The starting design is a nanobody modelled against bacterial thiamine-phosphate synthase 1, where it sits across the target's C-terminal helix and the loops beside it. Nothing here has been made or tested: structures and binding effects alike are predictions.

Target sequence: MNLTIYLITDDKYFKDRDLFNTIEQALQGGVTAVQYRFENKTTRQMYEELVKLRELTRKYNADLVVNDRVDLALAVEADGVHIGKDDLPPEVVRKIVGDKMYIGYTANSLEEVKRAQELPVDYIGFGSIYHTSTKENYKLVGVEALKEAVKISQKPIVCIGGIMPYRVPEVVRAGCRNIAVSSGILGFADVKKAAESIKRAYQETLRMLMLMGKV

Starting nanobody: EVQLVESGGGLVKPGGSLRLSCAASGFTFSNYDMAWFRQAPGKEREFVSAILSGGLTFYADSVKGRFTISRDNAKNSLYLQMNSLRAEDTAVYYCAALNINRLPSPDQDSFEYWGQGTLVTVSS

Predicted structure:
Amino acid sequence: MNLTIYLITDDKYFKDRDLFNTIEQALQGGVTAVQYRFENKTTRQMYEELVKLRELTRKYNADLVVNDRVDLALAVEADGVHIGKDDLPPEVVRKIVGDKMYIGYTANSLEEVKRAQELPVDYIGFGSIYHTSTKENYKLVGVEALKEAVKISQKPIVCIGGIMPYRVPEVVRAGCRNIAVSSGILGFADVKKAAESIKRAYQETLRMLMLMGKV
Amino acid sequence: EVQLVESGGGLVKPGGSLRLSCAASGFTFSNYDMAWFRQAPGKEREFVSAILSGGLTFYADSVKGRFTISRDNAKNSLYLQMNSLRAEDTAVYYCAALNINRLPSPDQDSFEYWGQGTLVTVSS
């Protein structure tokens, strides 16, 4: 499981761009995992795209995560599945997938992070950290809550929501090492360069923390 | 009980090589980033190198190109290959473990577990 630079797809960024060429540019830029997330596609379309994305992510040694659809995740041998509170319960998803893939779970408050410690999930997506136009109805949690979430969680935290290249240093200093991005990569014309900017900001900030960290 | 046990320290001439090992037990090794620190007499402990659970590596400028960090998750082991050793590399070398939910902080020690150290002496 490598979610260091975690690309989340969205319908709005693929209206005028090829899915596979765009994702390949992001992978070339340093994306380590891709979450396939679309709301306006048929199951057959999603399956056909996921078959190709599985090959593409394998080419770059990147993880493939499927949003919501446990059946599609199994069908294409995804590395993980991501679920929220309106999806199948985590216990049910774990029974279906066993040990074959990891399970991500959405938390939108510190209380939800605490409850998620008892669930059979492998990582917790925590957001929205910043204001974002990618989702319509979102809860803003902020950077101070992210610091606390990282402190209290025994499971990996993935920070999400409004993360742009210039915001990466702040979330890394808050203690978050897994950075989910949608508009911060896909909202740019040069997707490869945007992904490179996320990676560079991440690595430089982490290096400074290693050098200057108190021991 | 958690243990980090360093080995492979010793006396070596300038230009020589040593390989340090750190054997870990009592925790899930793949859930930790691993690091080497060193402390010379009369100086503060300083960062040498780190390797994340996912394999990404970091080096202090003073050791880059001479030292190589590696890990073997199947053996719960961390390694430091030290080449082209210099007198200023003389120090006690410590293995440290950082939970993957944490990052280093300028305000407090974020490393959860520390070894006892192994002495490296580089002398003519």
């Amino acid at each position: 499981m490598n979610l260091t630079i975690y690309l989340i797809t969205d319908d709005k960024y693929f209206k005028d761009r090829d899915l596979f060429n765009t994702i390949e540019q992001a992978l070339q830029g340093g994306v380590t995992a891709v979450q396939y997330r679309f709301e306006n596609k048929t199951t057959r379309q999603m399956y056909e795209e996921l078959v190709k994305l599985r090959e593409l992510t394998r080419k770059y040694n990147a993880d493939l995560v499927v949003n919501d659809r446990v059946d599609l995740a199994l069908a294409v041998e995804a590395d993980g599945v991501h679920i929220g509170k309106d999806d199948l319960p985590p216990e049910v998803v774990r029974k279906i997938v066993g040990d074959k893939m990891y399970i991500g779970y959405t938390a939108n408050s510190l209380e939800e992070v605490k409850r998620a410690q008892e669930l059979p999930v492998d990582y917790i997506g925590f957001g929205s950290i910043y204001h974002t136009s990618t989702k319509e109805n979102y809860k803003l949690v902020g950077v101070e809550a992210l610091k606390e979430a990282v402190k209290i969680s025994q499971k990996p935290i993935v920070c999400i929501g409004g993360i742009m290249p210039y915001r990466v240093p702040e979330v890394v200093r808050a203690g978050c090492r897994n950075i989910a991005v949608s508009s911060g990569i896909l909202g740019f014309a040069d997707v490869k360069k945007a992904a490179e900017s996320i990676k560079r900001a991440y690595q430089e900030t982490l290096r400074m923390l290693m050098l200057m960290g108190k021991v | 009980e958690v243990q980090l046990v360093e080995s492979g320290g010793g006396l070596v001439k300038p230009g020589g090589s040593l390989r340090l090992s750190c054997a870990a037990s009592g925790f899930t090794f793949s859930n930790y980033d691993m690091a080497w620190f060193r402390q010379a007499p009369g100086k503060e402990r300083e960062f040498v190198s780190a390797i994340l659970s996912g394999g990404l590596t970091f080096y202090a400028d003073s050791v880059k190109g001479r030292f190589t960090i590696s890990r073997d998750n199947a053996k719960n082991s961390l390694y430091l290959q030290m080449n082209s050793l210099r007198a200023e590399d003389t120090a006690v070398y410590y293995c440290a473990a950082l939970n993957i939910n944490r990052l280093p902080s300028p305000d407090q020690d974020s490393f959860e577990y520390w070894g006892q150290g192994t002495l490296v002496t580089v002398s003519s």

Residues are numbered sequentially along each chain, without an antibody scheme. Of the binder's three recognition loops, CDR1 supplies D33, which forms a salt bridge with target R177. CDR2 lays A50, L56 and F58 along target helix residues Q203, L206, R207 and M210. CDR3 hydrogen-bonds to the target backbone at V150, K151 and Q154, and rests L103 and P104 against target L209 and its surroundings. Binder framework residues F37, R45 and W114 meet the target's terminal V215.

Is P to T at position 106 of the binder a neutral change for predicted binding? No, it is beneficial, and this variant becomes the reference, the design that further substitutions build on and are compared with. Threonine, like proline, only grazes the target near G213 and K214, but the nanobody shifts. Binder F37 and R45 leave target V215, while binder N31 gains target P156 and binder L56 gains target L206 and R207. Removing proline's backbone constraint may let the loops settle better.

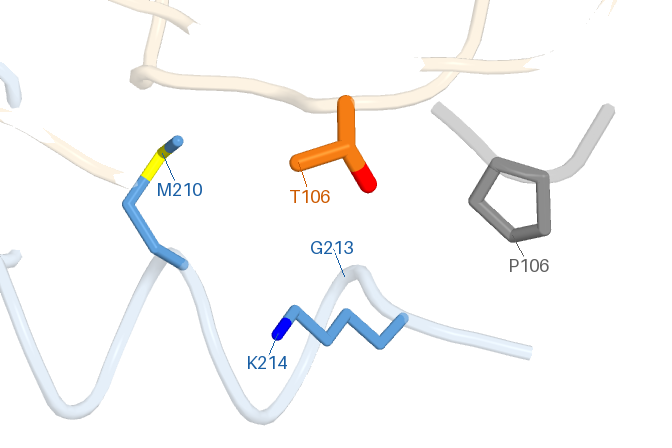
P to T at position 106 near target M210, G213 and K214, with the old binder laid onto the new pose, the old side chain gray, the new one orange and target residues blue. These views use one predicted model apiece and draw its polar contacts as dashes; the description keeps to bonds found in a majority of the models.

Does S to A at position 110 improve or worsen modelled binding? Neither; it looks neutral, and the reference keeps serine. Neither side chain makes a lasting contact with the target, so the hydroxyl appears to contribute little.

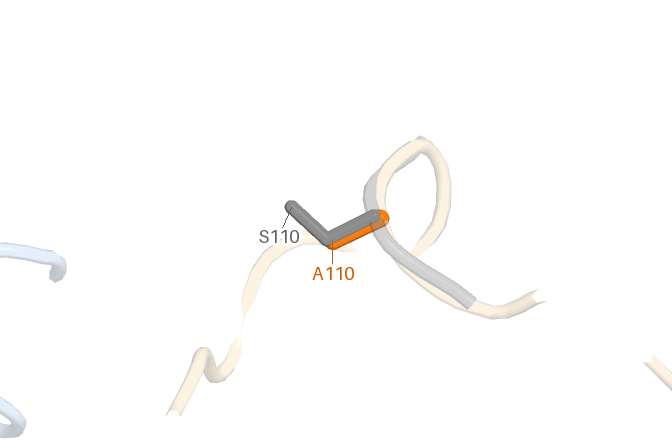
S to A at position 110, with no target residue near enough to draw.

Can T to D at position 106 be regarded as beneficial? No, it is predicted to be severely detrimental. Threonine brushes target M210, G213 and K214, whereas the aspartate variant cannot be placed reliably. A nearby lysine might seem to invite an acid, but the cost of stripping water from a carboxylate may outweigh that attraction.

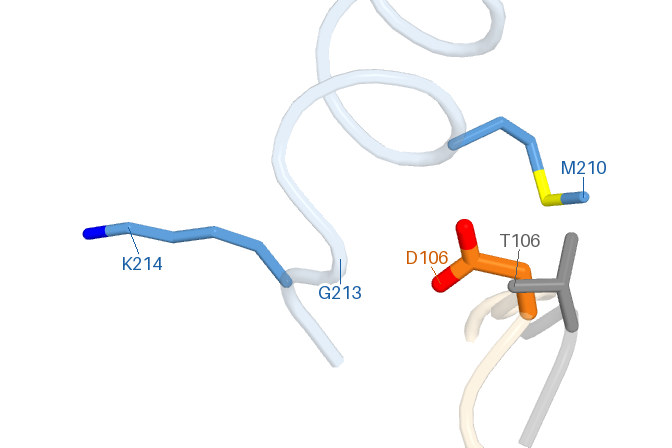
T to D at position 106, beside target M210, G213 and K214.

Is P to E at position 104 neutral as far as computed binding goes? No, it is highly damaging. The proline nestles among target R177, L206, L209 and M210, and with glutamate no dependable pose emerges. Apart from the arginine, this patch is hydrophobic and probably suits a compact nonpolar ring better than a flexible acid.

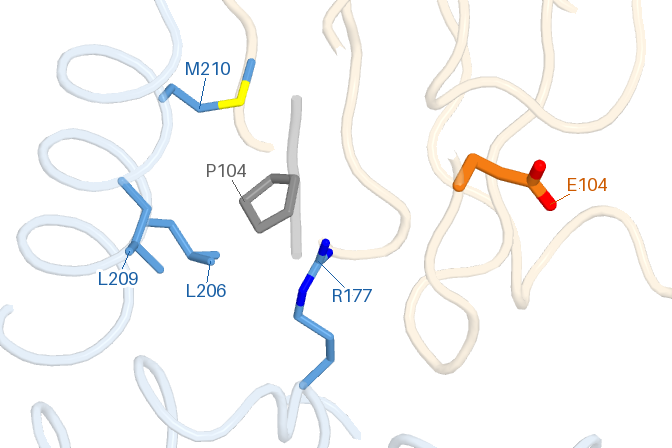
P to E at position 104, laid onto the earlier pose, with target R177, L206, L209 and M210.

Do G to A at position 54 and L to E at position 103 together improve or worsen predicted binding? They worsen it greatly. Alanine sits more closely against target T4, but glutamate keeps only a faint touch on target R177, where leucine also skimmed V172, R173, G175 and L209. Binder I100, N101 and R102 lose contacts too. That points toward the glutamate unsettling CDR3, though the pair does not separate the two effects.

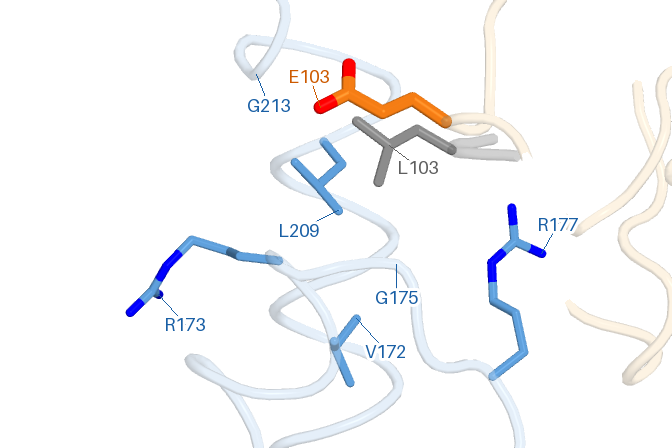
L to E at position 103, among target V172, R173, G175, R177 and L209.

Can N to H at position 99 be counted as a gain? Yes, it is predicted to be beneficial, and H99 joins T106 in the reference. Asparagine hardly reaches target Q154, while histidine hydrogen-bonds to its backbone, and binder N101 now leans on target V150. The larger polar side chain plausibly spans the gap and steadies this part of CDR3.

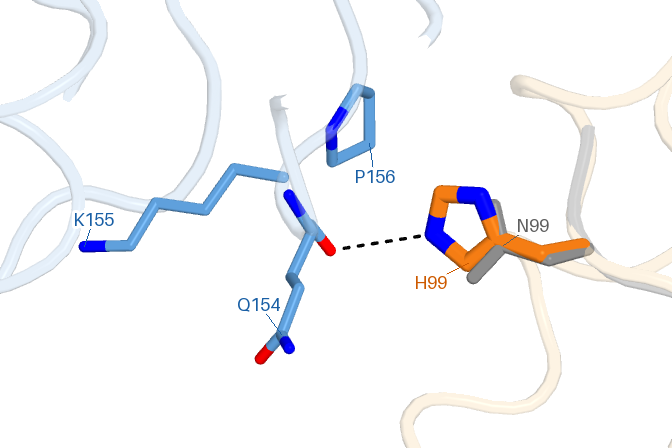
N to H at position 99, beside target Q154, K155 and P156.

Is F to T at position 58, with P to M at position 104, a neutral change? No, the computed result is far worse. Threonine hydrogen-bonds to the backbone of target Q203 and touches L206 and R207, but gives up phenylalanine's contact with M210. Methionine keeps target L206 and loses L209 and M210, and the pose moves. The new bond apparently cannot make up for disrupted packing, though either substitution could be responsible.

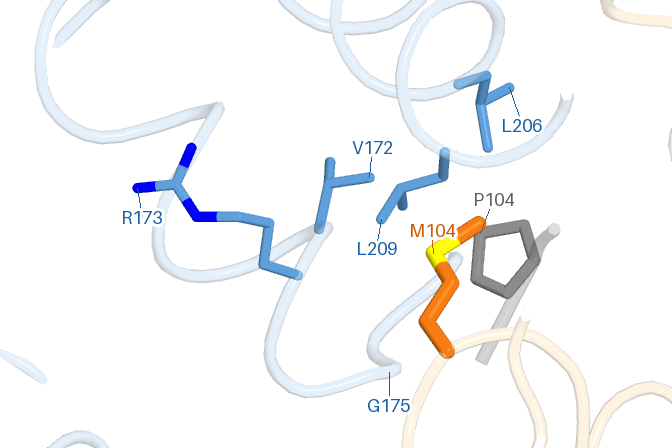
P to M at position 104, with the old binder laid onto the new pose near target V172, R173, L206 and L209.

Does P to T at position 104 help or hurt modelled binding? It hurts badly. Proline's fit against target L206, L209 and M210 gives way to a complex too uncertain to interpret. Threonine is small and uncharged, so avoiding bulk and charge seems insufficient here.

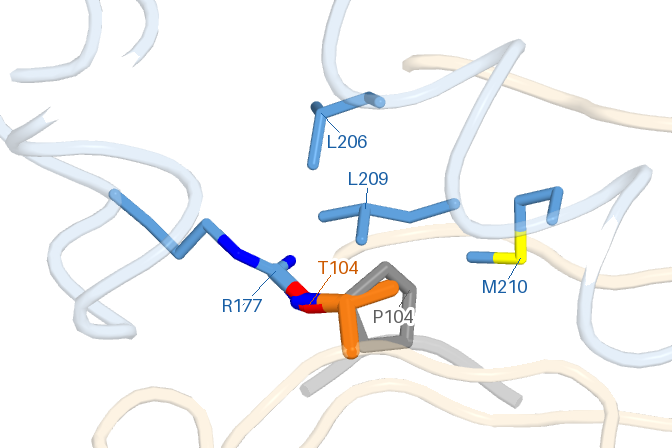
P to T at position 104, facing target R177, L206, L209 and M210.

Can H to D at position 99 be considered beneficial for engaging the target? No, it is predicted to be detrimental. The hydrogen bond to the backbone of target Q154 disappears, and aspartate finds no stable partner. It is shorter than histidine and, when charged, cannot donate a hydrogen bond, either of which could explain the loss.

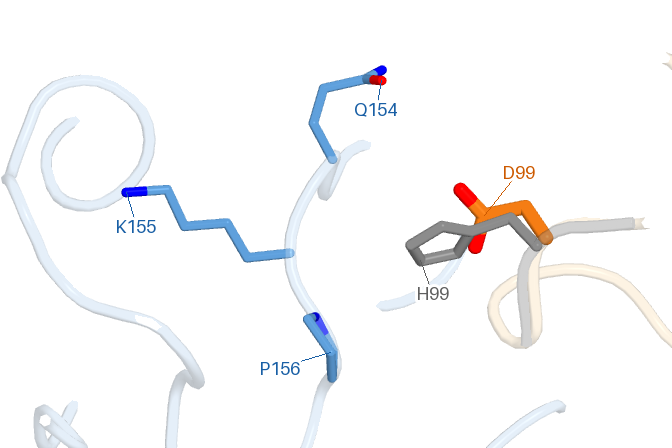
H to D at position 99, near target Q154, K155 and P156.

Is N to Y at position 31 neutral for predicted binding? Yes, about neutral, so asparagine stays. Tyrosine preserves the contact with target P156, reaches target M1 and hydrogen-bonds to the backbone of target D122. The contacts do not explain why these additions bring no clear benefit.

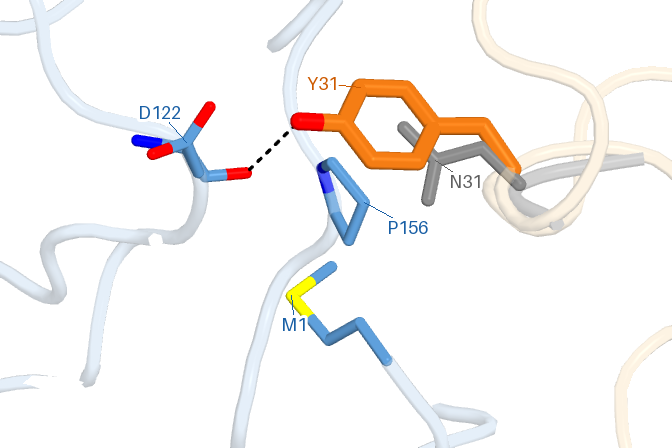
N to Y at position 31, with target M1, D122 and P156.

Can you tell whether D to T at position 33 improves or worsens computed binding? It worsens it sharply. Aspartate pairs with the positive charge of target R177, which neutral threonine cannot do, and the variant has no trustworthy placement. The salt bridge therefore looks like an anchor for the interface.

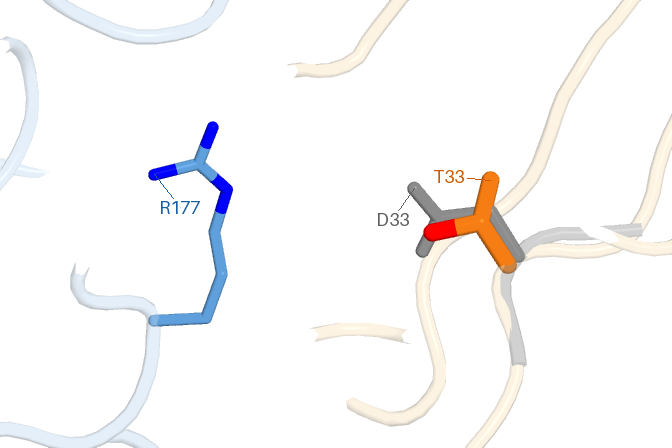
D to T at position 33, opposite target R177.

Can L to F at position 52, with F to V at position 58, be regarded as beneficial? No, the pair is predicted to be detrimental. Binder F52 adds target R177 and M210 to leucine's contact with L206, while binder V58 keeps target M210 but loses R207. An aromatic ring can lie along an arginine side chain, and losing that arrangement may cost more than position 52 gains, although neither substitution is tried alone.

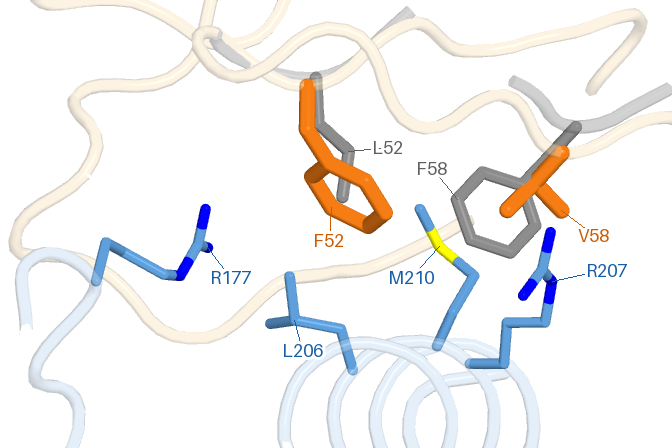
L to F at position 52 and F to V at position 58, against target R177, L206, R207 and M210.

Do A to E at position 50 and P to E at position 104 leave modelled binding unchanged? No, they are strongly detrimental. Alanine lightly touches target M210 and proline covers the same hydrophobic patch, but with both acids the pose is unresolved. Glutamate at 104 was already very damaging alone, so this says little about position 50.

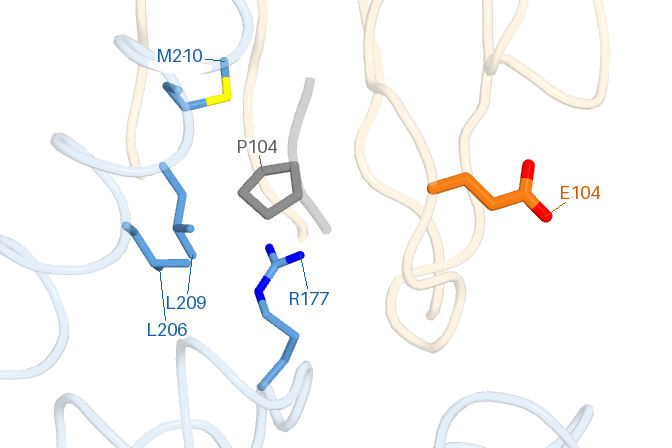
P to E at position 104 in the paired variant, laid onto the earlier pose beside target R177, L206, L209 and M210.

Does P to A at position 104 strengthen or weaken predicted binding? It weakens it greatly. Alanine holds on to target M210 but loses L206 and L209. Since even a small nonpolar replacement fails, proline probably supplies both a matching shape and a backbone constraint that holds CDR3 against the helix.

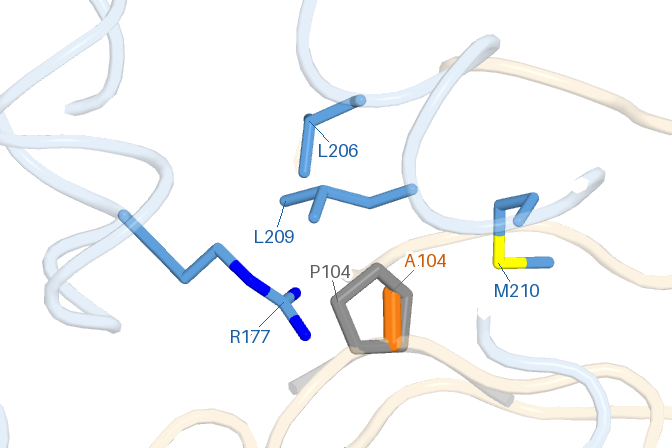
P to A at position 104, with target R177, L206, L209 and M210.

Can S to W at position 105, with T to S at position 106, be called an improvement? No, computed binding is worse. Tryptophan trades a glancing touch on target M210 for packing against M212 and G213, while binder S106 keeps threonine's light contacts. Some contacts form elsewhere, but binder L52, L56 and P104 lose target L206, R207 and L209, respectively. The pair may gain its hold on the target's tail at the expense of the helix.

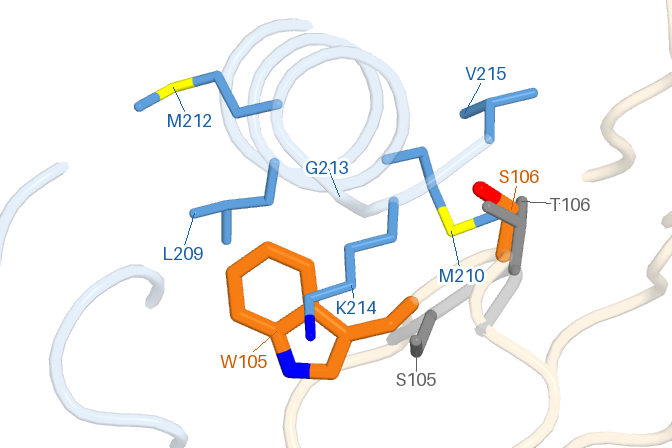
S to W at position 105 and T to S at position 106, near target M210, M212, G213 and K214.

Is L to K at position 56, with S to Y at position 105, neutral? No, it is predicted to be far worse. Leucine lies across target Q203, L206 and R207 and serine grazes M210, while the variant finds no convincing pose. Lysine could be repelled by target R207, or tyrosine could crowd CDR3; the result cannot distinguish these possibilities.

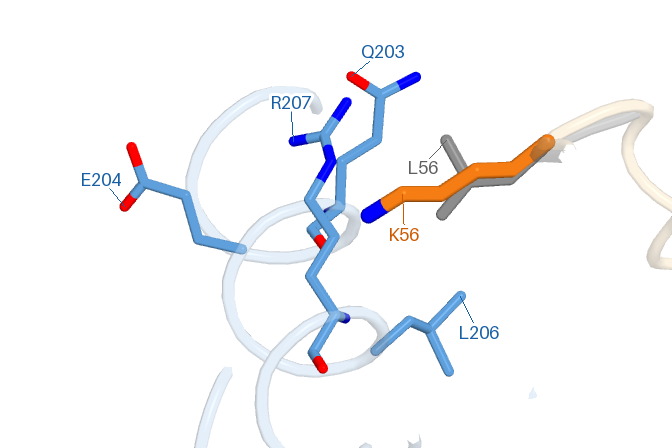
L to K at position 56, laid onto the earlier pose beside target Q203, E204, L206 and R207.

Do G to A at position 54 and T to R at position 106 improve or worsen expected binding? They improve it, and both enter the reference. Glycine only skimmed target T4, whereas alanine's methyl group rests on target Y202. Arginine turns light touches on target M210 and K214 into real packing, plausibly through its long aliphatic stem. Either may contribute, and alanine's presence here reinforces the suspicion that glutamate at 103 spoiled its earlier pairing.

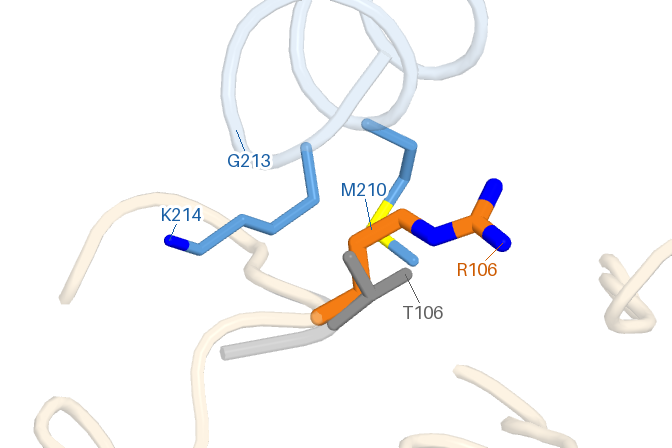
T to R at position 106, beside target M210, G213 and K214.

Can F to Y at position 58, with L to I at position 103, be regarded as beneficial? No, it is predicted to be detrimental. Tyrosine retains the contacts with target R207 and M210. Isoleucine presses on target L209 but gives up leucine's light reach across V172, R173, G175 and R177. The altered branching or the added hydroxyl may fit less well, but the contacts offer no clear cause.

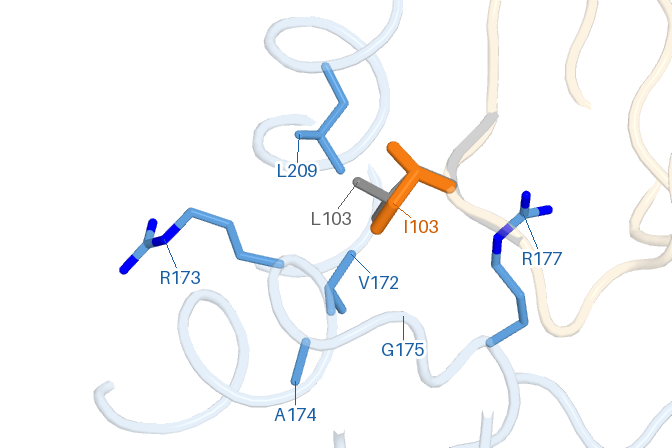
L to I at position 103, among target V172, R173, G175, R177 and L209.

The best design overall carries G to A at position 54, N to H at position 99 and P to R at position 106, the last reached by way of threonine. Its predicted binding is far better than the starting design's, and its interface is modelled with confidence.

Final nanobody: EVQLVESGGGLVKPGGSLRLSCAASGFTFSNYDMAWFRQAPGKEREFVSAILSAGLTFYADSVKGRFTISRDNAKNSLYLQMNSLRAEDTAVYYCAALHINRLPSRDQDSFEYWGQGTLVTVSS

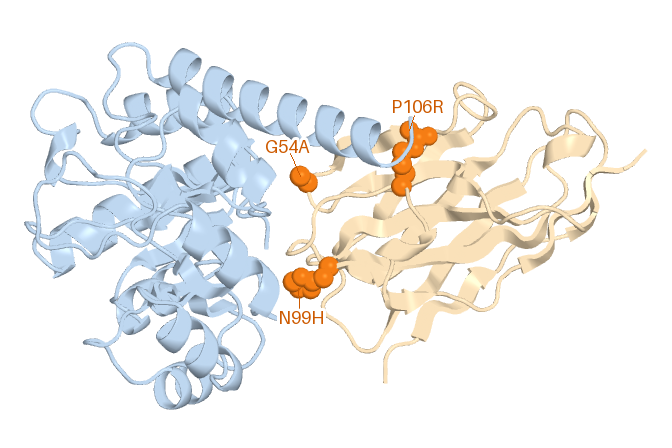
The whole final complex, with the target pale blue, the binder pale orange and side chains that differ from the start as orange spheres.

Against this target, the predictions favor an aspartate at binder position 33 to pair with target R177, and a proline at 104 to fit target L206, L209 and M210. They favor a nonpolar CDR2 face, with binder L52, A54, L56 and F58 covering the target helix from Y202 to M210. In CDR3, they favor histidine at 99 to reach the backbone of target Q154, alongside the hydrogen bonds of binder N101 and R102, with leucine retained at 103. Binder position 106 does well with threonine, or with arginine when alanine occupies 54, while positions 31 and 110 tolerate the substitutions tried.

The predictions argue against replacing binder D33 or P104 and against aspartate at 99 or 106, even with target lysines nearby. Less directly, because the evidence comes from pairs, they also discourage charge at binder positions 56 and 103, small side chains at 58 and bulky aromatics at 105.